# Nanobody edits against a TFIIEalpha/SarR/Rpc3 HTH domain-containing protein

The target is a TFIIEalpha/SarR/Rpc3 HTH domain-containing protein.

Target sequence: MKKLFVKALINVFGMDKEDAVAVARTVENVFDGKEEVEDMSIDKHVRSLFYELHRERLLKLRREEYKKKGKYIRKYYWSFNYEAIREEAYREHKEDEYRIYHRLPESAWLVHSYTT

Starting nanobody, numbered sequentially like the target: QVQLQESGGGLVQPGGSLRLSCAASSFNIRLYVISWVRQAPGEGREWVSYIIVVNGDTYYADSVKGRFTIARDNVKNTLYLLMDSLKSDDTAVYYCARLLIVYLDLLNNLDNAVWGQGTQVTVSS

Modelled complex:
Amino acid sequence: MKKLFVKALINVFGMDKEDAVAVARTVENVFDGKEEVEDMSIDKHVRSLFYELHRERLLKLRREEYKKKGKYIRKYYWSFNYEAIREEAYREHKEDEYRIYHRLPESAWLVHSYTT
Amino acid sequence: QVQLQESGGGLVQPGGSLRLSCAASSFNIRLYVISWVRQAPGEGREWVSYIIVVNGDTYYADSVKGRFTIARDNVKNTLYLLMDSLKSDDTAVYYCARLLIVYLDLLNNLDNAVWGQGTQVTVSS
Repeated sequence: MKKLFVKALINVFGMDKEDAVAVARTVENVFDGKEEVEDMSIDKHVRSLFYELHRERLLKLRREEYKKKGKYIRKYYWSFNYEAIREEAYREHKEDEYRIYHRLPESAWLVHSYTT
Repeated sequence: QVQLQESGGGLVQPGGSLRLSCAASSFNIRLYVISWVRQAPGEGREWVSYIIVVNGDTYYADSVKGRFTIARDNVKNTLYLLMDSLKSDDTAVYYCARLLIVYLDLLNNLDNAVWGQGTQVTVSS
């Protein structure tokens, strides 16, 4: 899963591998082998990263409500969205195939030349 | 390859204004802190301002606070430094730099930052 998460980050955010590995390490260290982490336990800047990953569906956010001393308490928990991570990691370069198949303009070929 | 390109520098009189641009290519700025740093002749680099792009929080050095503003153009993957009330002390080469947000607590660890080429700002009467 770690390799897949790195690949998903590269594909979704267009970041280089070194940065994607650093993001993946940071996120995995927050989870520390747990399946879920509580939102309020996460440092402010890392929480901002989690919301961006959630916006791209790579993380999930679950709400839990319970009653304590007559008051409702809401807690929010983060988890990996393994299905979305796998989907993004294995996403073929369909746009490149589509452009080749439909005789894309020269500018599309220049974009392709930026890959490592 | 990641590239940052500064532009918009030039010669301006004291009290004047400039807009610097930091255009990112080959990466999306969303997960980065984008910083403006300047270097006057014969001096070390001085931090000017930064933005945490993901949440929009901005920070400014005391020497520029109230005079400089970071603005963002989400469509163009570009940040601006709006400089007003320019002084001779603002004369410098201005660089933009990117730092992955996960390194934010390492403010003195510039080895992880990627720098642009710089743009000259000269404030002279």

All structures here are computed, and effects on binding are judged from those models rather than measured.

## Trial 1: L31->E

What happens when glutamate replaces L31 in the binder's CDR1 loop?

Prediction: The variant ranks far lower, and L31 stays. The leucine rests against target F13, M15, L49 and E52, while the variant cannot be placed reliably. A negative charge probably suits neither this largely hydrophobic patch nor the acidic E52.

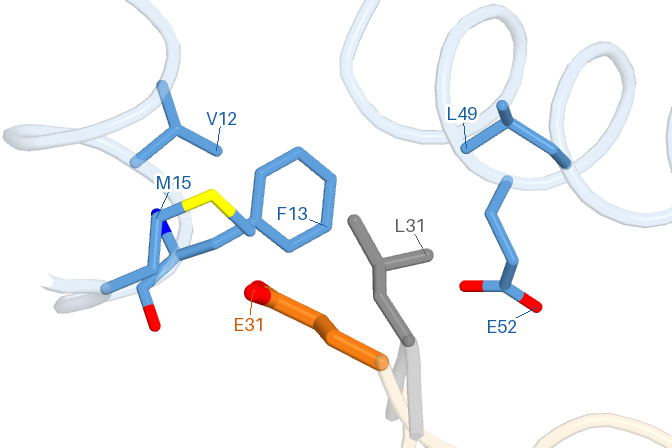
L31->E laid onto the earlier pose near target F13, M15, L49 and E52, with the old side chain gray, the new one orange and target residues blue. Here and below, any dashes link polar atoms that lie close in one sampled model; only those that persist from model to model count as bonds in the text.

## Trial 2: I101->L

Does it matter whether the binder has isoleucine or leucine at position 101 in CDR3?

Prediction: The ranking is about the same, so I101 is retained. Isoleucine only grazes target H45, and leucine grazes H45 and L49 in a shifted pose. Moving a branch on such a lightly engaged side chain seems to matter little.

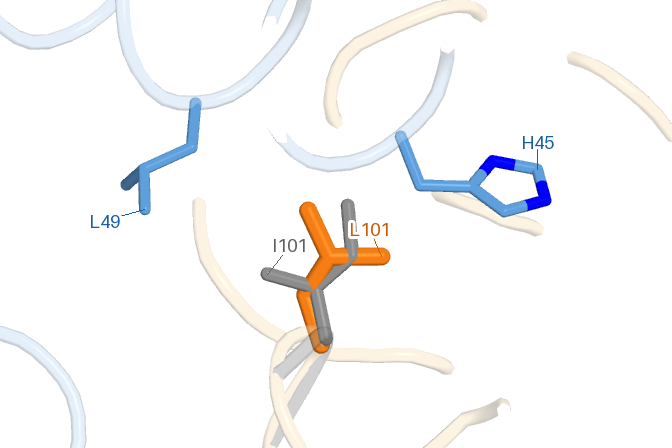
I101->L beside target H45 and L49.

## Trial 3: L31->Y

How does the binder fare with tyrosine in place of L31?

Prediction: This edit is expected to reduce affinity sharply and is dropped. No dependable pose emerges to replace leucine's fit against target F13, M15, L49 and E52. Since both glutamate and tyrosine fare badly, the patch may need a side chain that is nonpolar and moderate in size.

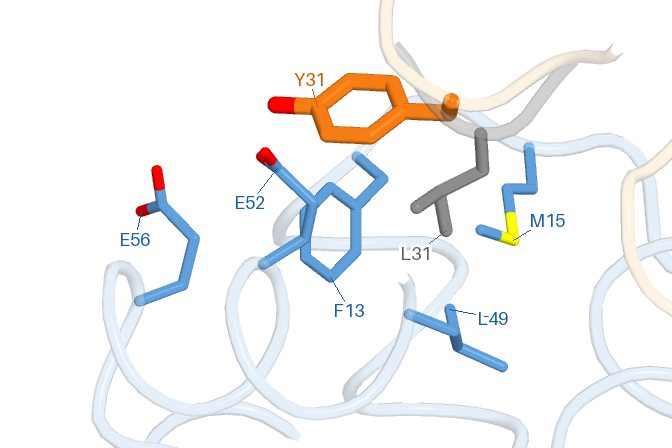
L31->Y with target F13, M15, L49, E52 and E56.

## Trial 4: L106->E

What does a negative charge do at L106 in the binder's CDR3?

Prediction: Expected affinity hardly changes, and L106 remains. The pose shifts, but neither residue holds a contact with the target. The same substitution is costly at binder position 31, which shows how much its effect depends on the surroundings.

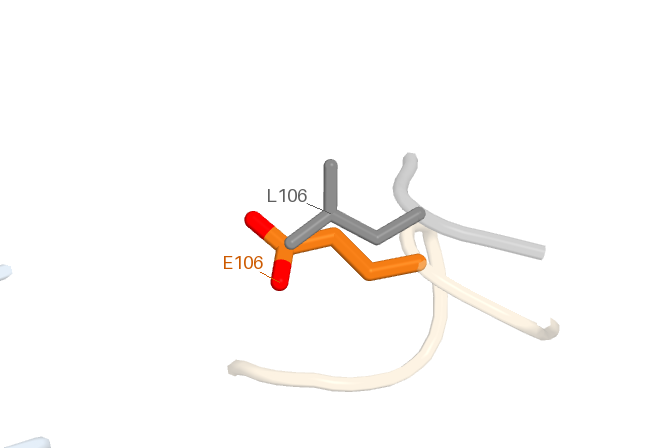
L106->E, with no target residue close enough to draw.

## Trial 5: S26->Y/Y32->N/V102->Y

What if the binder takes tyrosines at S26 and V102, and asparagine at Y32?

Prediction: The combination ranks far below the best design so far and is discarded. Beforehand, binder S26 brushes target G14, Y32 lies against and hydrogen-bonds to target D19, and V102 meets target A22, V23 and T26. The variant has no trustworthy pose. Asparagine may fall short of D19, or a tyrosine may crowd the interface, but the edits cannot be judged separately.

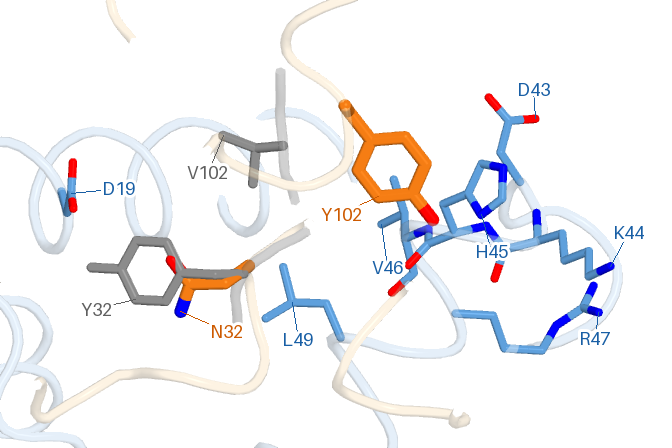
V102->Y and Y32->N laid onto the earlier pose, with target residues including D19, H45, V46 and L49.

## Trial 6: L100->K

How does lysine compare with the binder's L100 in CDR3?

Prediction: A large loss of affinity is expected, so leucine stays. L100 sits against target D19 and V23. Although lysine could in principle pair with that aspartate, the variant finds no convincing pose. The position probably needs nonpolar bulk, and binder R98 already gives D19 a positive partner.

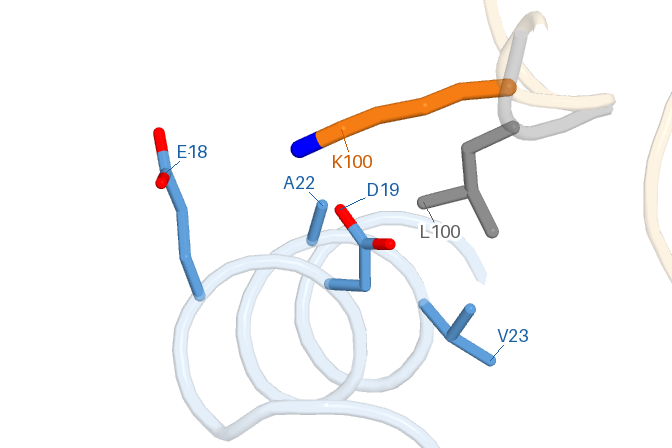
L100->K laid onto the earlier pose beside target E18, D19, A22 and V23.

## Trial 7: R30->K/V54->Y/D57->W

What follows when binder R30 becomes lysine, while V54 and D57 in CDR2 become tyrosine and tryptophan?

Prediction: The design ranks much lower, and none of these edits is kept. Binder R30 originally contacts target F13 and forms salt bridges with target E52 and E56, despite the like charge of target R55 nearby. Binder V54 meets target S48 and E52, and binder D57 pairs with target K44.

The variant's placement is uncertain. Tryptophan cannot make the D57 salt bridge, lysine has less reach than arginine, and tyrosine needs more room than valine, so any of the three could contribute.

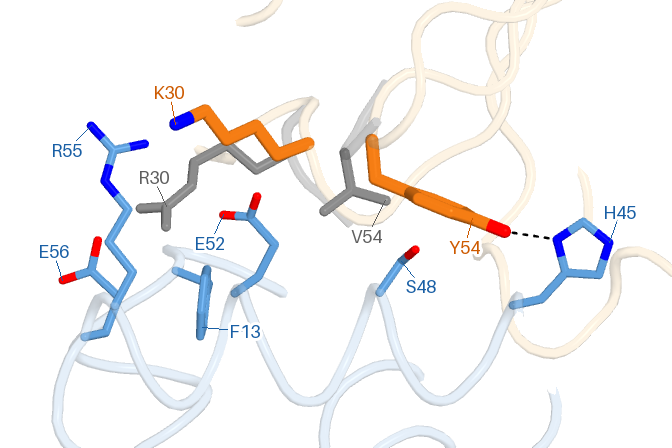
R30->K and V54->Y with target F13, H45, S48, E52, R55 and E56.

## Trial 8: F27->Y

What is the effect of adding a hydroxyl to F27 in the binder's CDR1?

Prediction: The two designs rank about level, and F27 is retained. Tyrosine gives up a faint contact with target G14, while binder N28 settles against target F13 as the pose moves. These small changes may offset each other.

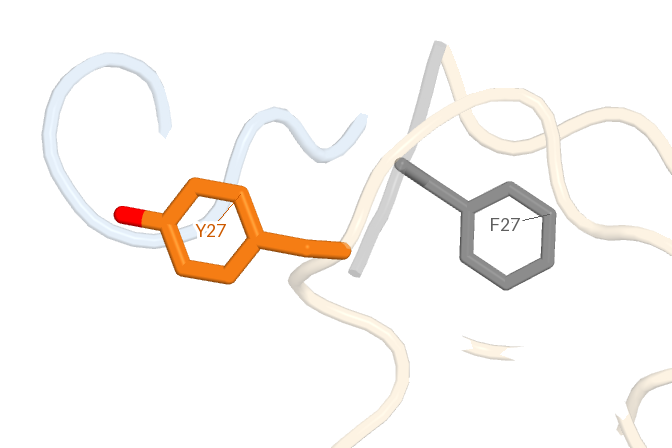
F27->Y, with the old binder laid onto the new pose and no target residue near enough to draw.

## Trial 9: N28->S

How does the smaller serine compare with N28 in the binder's CDR1?

Prediction: Serine is expected to enhance affinity, and this becomes the best design so far. Where N28 only skims target F13, S28 nestles against it in a shifted pose, and their backbones form a hydrogen bond. That bond does not use the serine hydroxyl, so the small side chain probably helps by letting the loop sit closer.

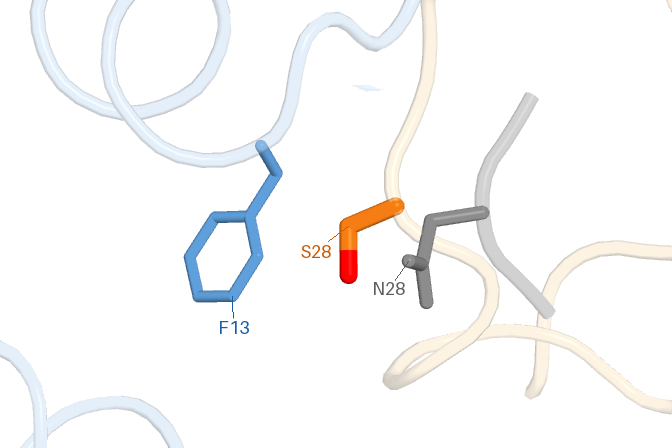
N28->S beside target F13.

## Trial 10: L100->I

With S28 in place, what does isoleucine do at binder position 100?

Prediction: The ranking is essentially unchanged, and L100 carries on. Isoleucine keeps the contacts with target D19 and V23 despite a shift in pose. Set beside the lysine result, this suggests that hydrophobic character matters more here than exact branching.

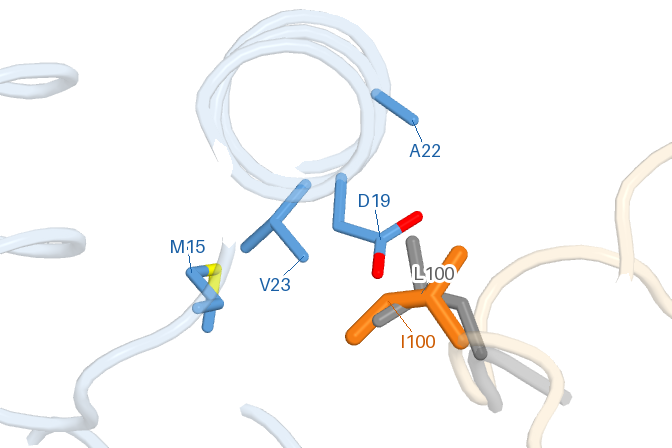
L100->I with target M15, D19, A22 and V23.

## Trial 11: S28->N/D105->P/N109->A

What if binder S28 returns to asparagine, while CDR3 takes proline at 105 and alanine at 109?

Prediction: This set ranks lower and is left behind. In the shifted pose, N28 retains the backbone hydrogen bond with target F13 but loses serine's snug fit. Binder positions 105 and 109 have no lasting target contact before or after. The looser fit is a plausible cause, though proline could also reshape CDR3.

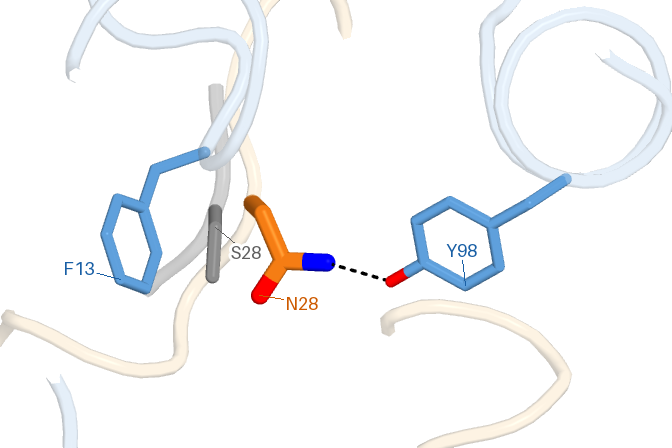
S28->N with target F13 and Y98.

## Trial 12: S28->I/R30->N/V54->H

How does the binder respond to isoleucine at 28, asparagine at 30 and histidine at 54?

Prediction: Together they are expected to reduce affinity greatly, and all are dropped. Binder positions 28 and 30 both lose target F13, and the R30 salt bridges with target E52 and E56 disappear. N30 and H54 each hydrogen-bond to target E52, and H54 still meets target S48.

As the pose moves, binder L31 also loses target M15, and binder R98 loses its salt bridge with target D16. The new hydrogen bonds apparently cannot make up for such widespread losses.

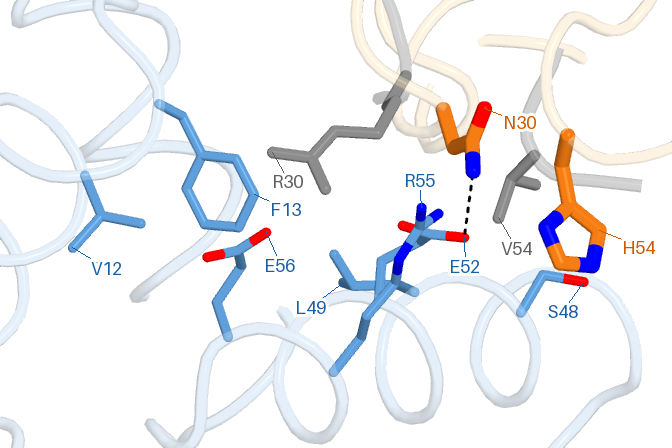
R30->N and V54->H with target residues including F13, S48, E52 and E56.

## Trial 13: V54->I/V102->F/N112->R

What comes of enlarging binder V54 to isoleucine, V102 to phenylalanine and N112 to arginine?

Prediction: The variant ranks lower, so the best design so far stands. Binder I54 keeps target S48 and E52. F102 retains target V23 and T26 and reaches V46 and L49, but leaves A22. R112 makes only glancing contact with target E18, and in the altered pose binder R30 no longer lies against target E56. The ring's wider reach brings no net gain in this combination, although no single edit can be blamed.

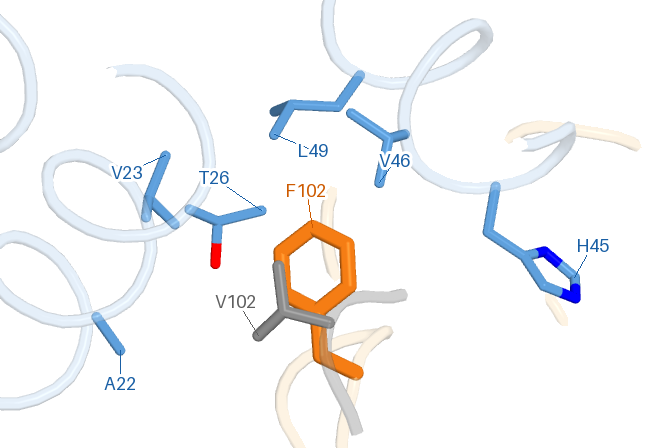
V102->F with target A22, V23, T26, H45, V46 and L49.

## Trial 14: S26->G/F27->Y/S28->F

What happens when binder positions 26 to 28 become glycine, tyrosine and phenylalanine?

Prediction: The ranking falls steeply, and the edits are rejected. Binder S26 had brushed target G14, F27 had rested on it, and S28 had held target F13. None of their replacements keeps a stable contact. In the new pose, binder R30 also loses its close fit with target F13 and E56, and binder L31 loses target M15. Bulk at 28 or flexibility at 26 may unseat the loop.

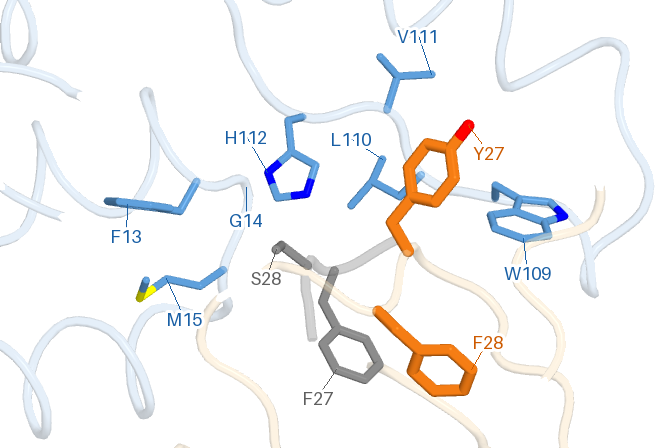
F27->Y and S28->F with target F13, G14, M15 and W109 through H112.

## Trial 15: Y103->H

How does histidine compare with Y103 in the binder's CDR3?

Prediction: Histidine ranks higher and joins S28 in the best design so far. Tyrosine leans on target A22, whereas the smaller ring just reaches it. The pose shifts, and binder R30 loses its close fit against target E56. These reduced contacts do not explain the gain.

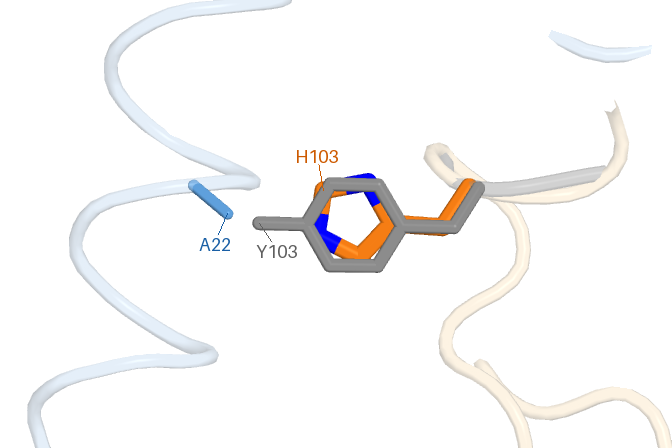
Y103->H beside target A22.

## Trial 16: I34->M

What does flexible methionine do in place of branched I34 in the binder's CDR1?

Prediction: Little change in affinity is expected, and the edit is not adopted in this trial. Neither side chain engages the target consistently. Binder V54 loses its contact with target E52, which suggests that this contact is dispensable.

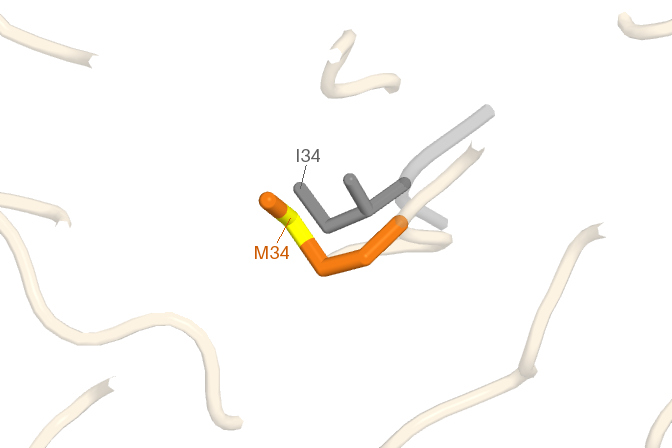
I34->M, with no target residue within drawing range.

## Trial 17: S28->N

With H103 present, what does asparagine at binder position 28 do on its own?

Prediction: It ranks far lower, so S28 stays. The backbone hydrogen bond and close fit with target F13 give way to faint contacts with the target's F13, I100 and L104. Binder R30 settles back against target E56, evidently without compensating. This single edit supports the reading of trial 9, that serine helps seat the loop on F13.

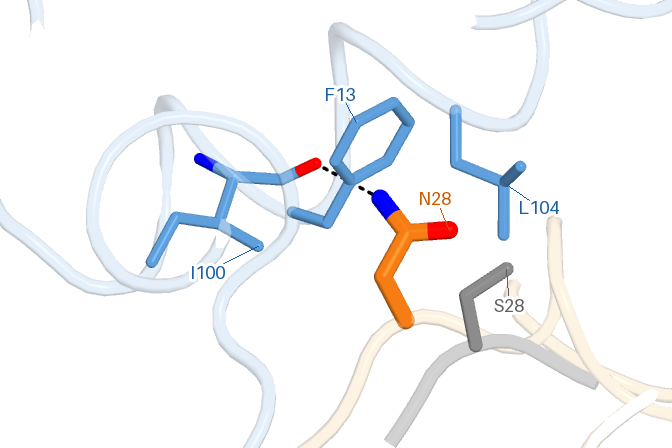
S28->N with target F13, I100 and L104.

## Trial 18: I34->M/L107->I/A113->M

What if the binder's I34->M comes with L107->I and A113->M in CDR3?

Prediction: The combination is expected to enhance affinity, and all three edits are kept. The pose shifts, yet none of these positions has a persistent target contact before or after, so contacts leave the gain unexplained. An effect on loop shape is possible. I34->M alone makes little difference, but the share of each edit here is unknown.

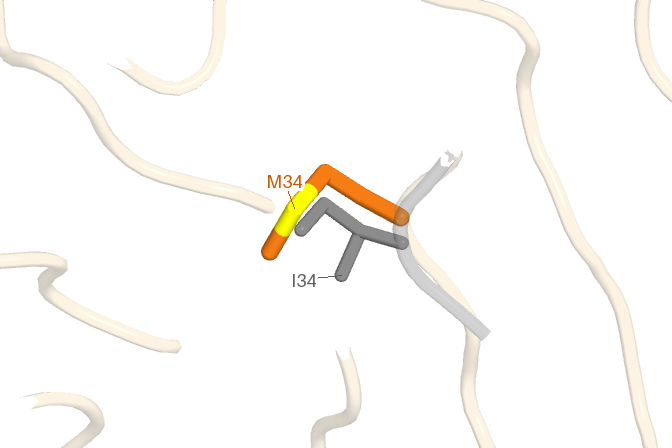
I34->M, with no target residue close enough to show.

## The overall best design and what the target wants

The design from trial 18 is the overall best. It carries N28->S/I34->M/Y103->H/L107->I/A113->M, ranks far higher than the start and has a confidently predicted interface.

Final sequence: QVQLQESGGGLVQPGGSLRLSCAASSFSIRLYVMSWVRQAPGEGREWVSYIIVVNGDTYYADSVKGRFTIARDNVKNTLYLLMDSLKSDDTAVYYCARLLIVHLDLINNLDNMVWGQGTQVTVSS

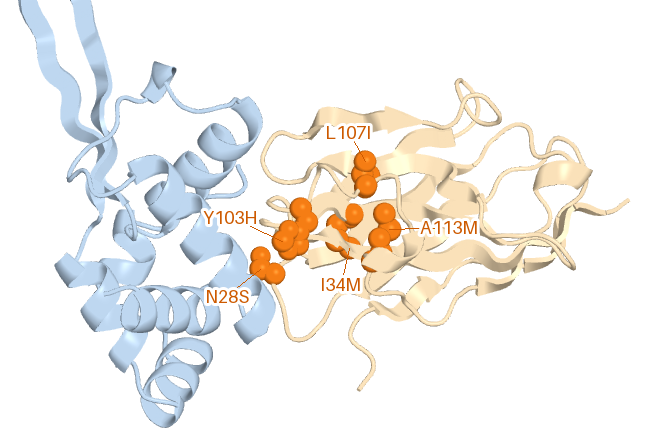
The whole final complex, with the target pale blue, the binder pale orange and side chains that differ from the start as orange spheres.

In CDR1, the predictions favor a close fit around target F13. That means a small serine at binder position 28, whose backbone bonds to F13, and leucine at 31 against target F13, M15, L49 and E52. In CDR3, they favor leucine or isoleucine at 100 against target D19 and V23, and histidine over tyrosine at 103 for reasons that remain unclear.

Complementary charges surround these contacts: binder R30 pairs with target E52 and E56, binder D57 with target K44, and binder R98 with target D16 and D19. Binder Y32 adds a hydrogen bond to D19. Aliphatic binder residues cover the target's helices, with V102 on A22, V23 and T26, V54 on S48, and I52 and L104 on H45. None of these binder positions is edited alone, so their exact needs are less certain.

The predictions argue against glutamate or tyrosine at binder position 31, lysine at 100 and asparagine at 28. They also disfavor combinations that remove salt bridges or put bulkier side chains at 28, 54 or 102. They favor keeping this compact, charge-matched interface intact while varying the loop positions around it.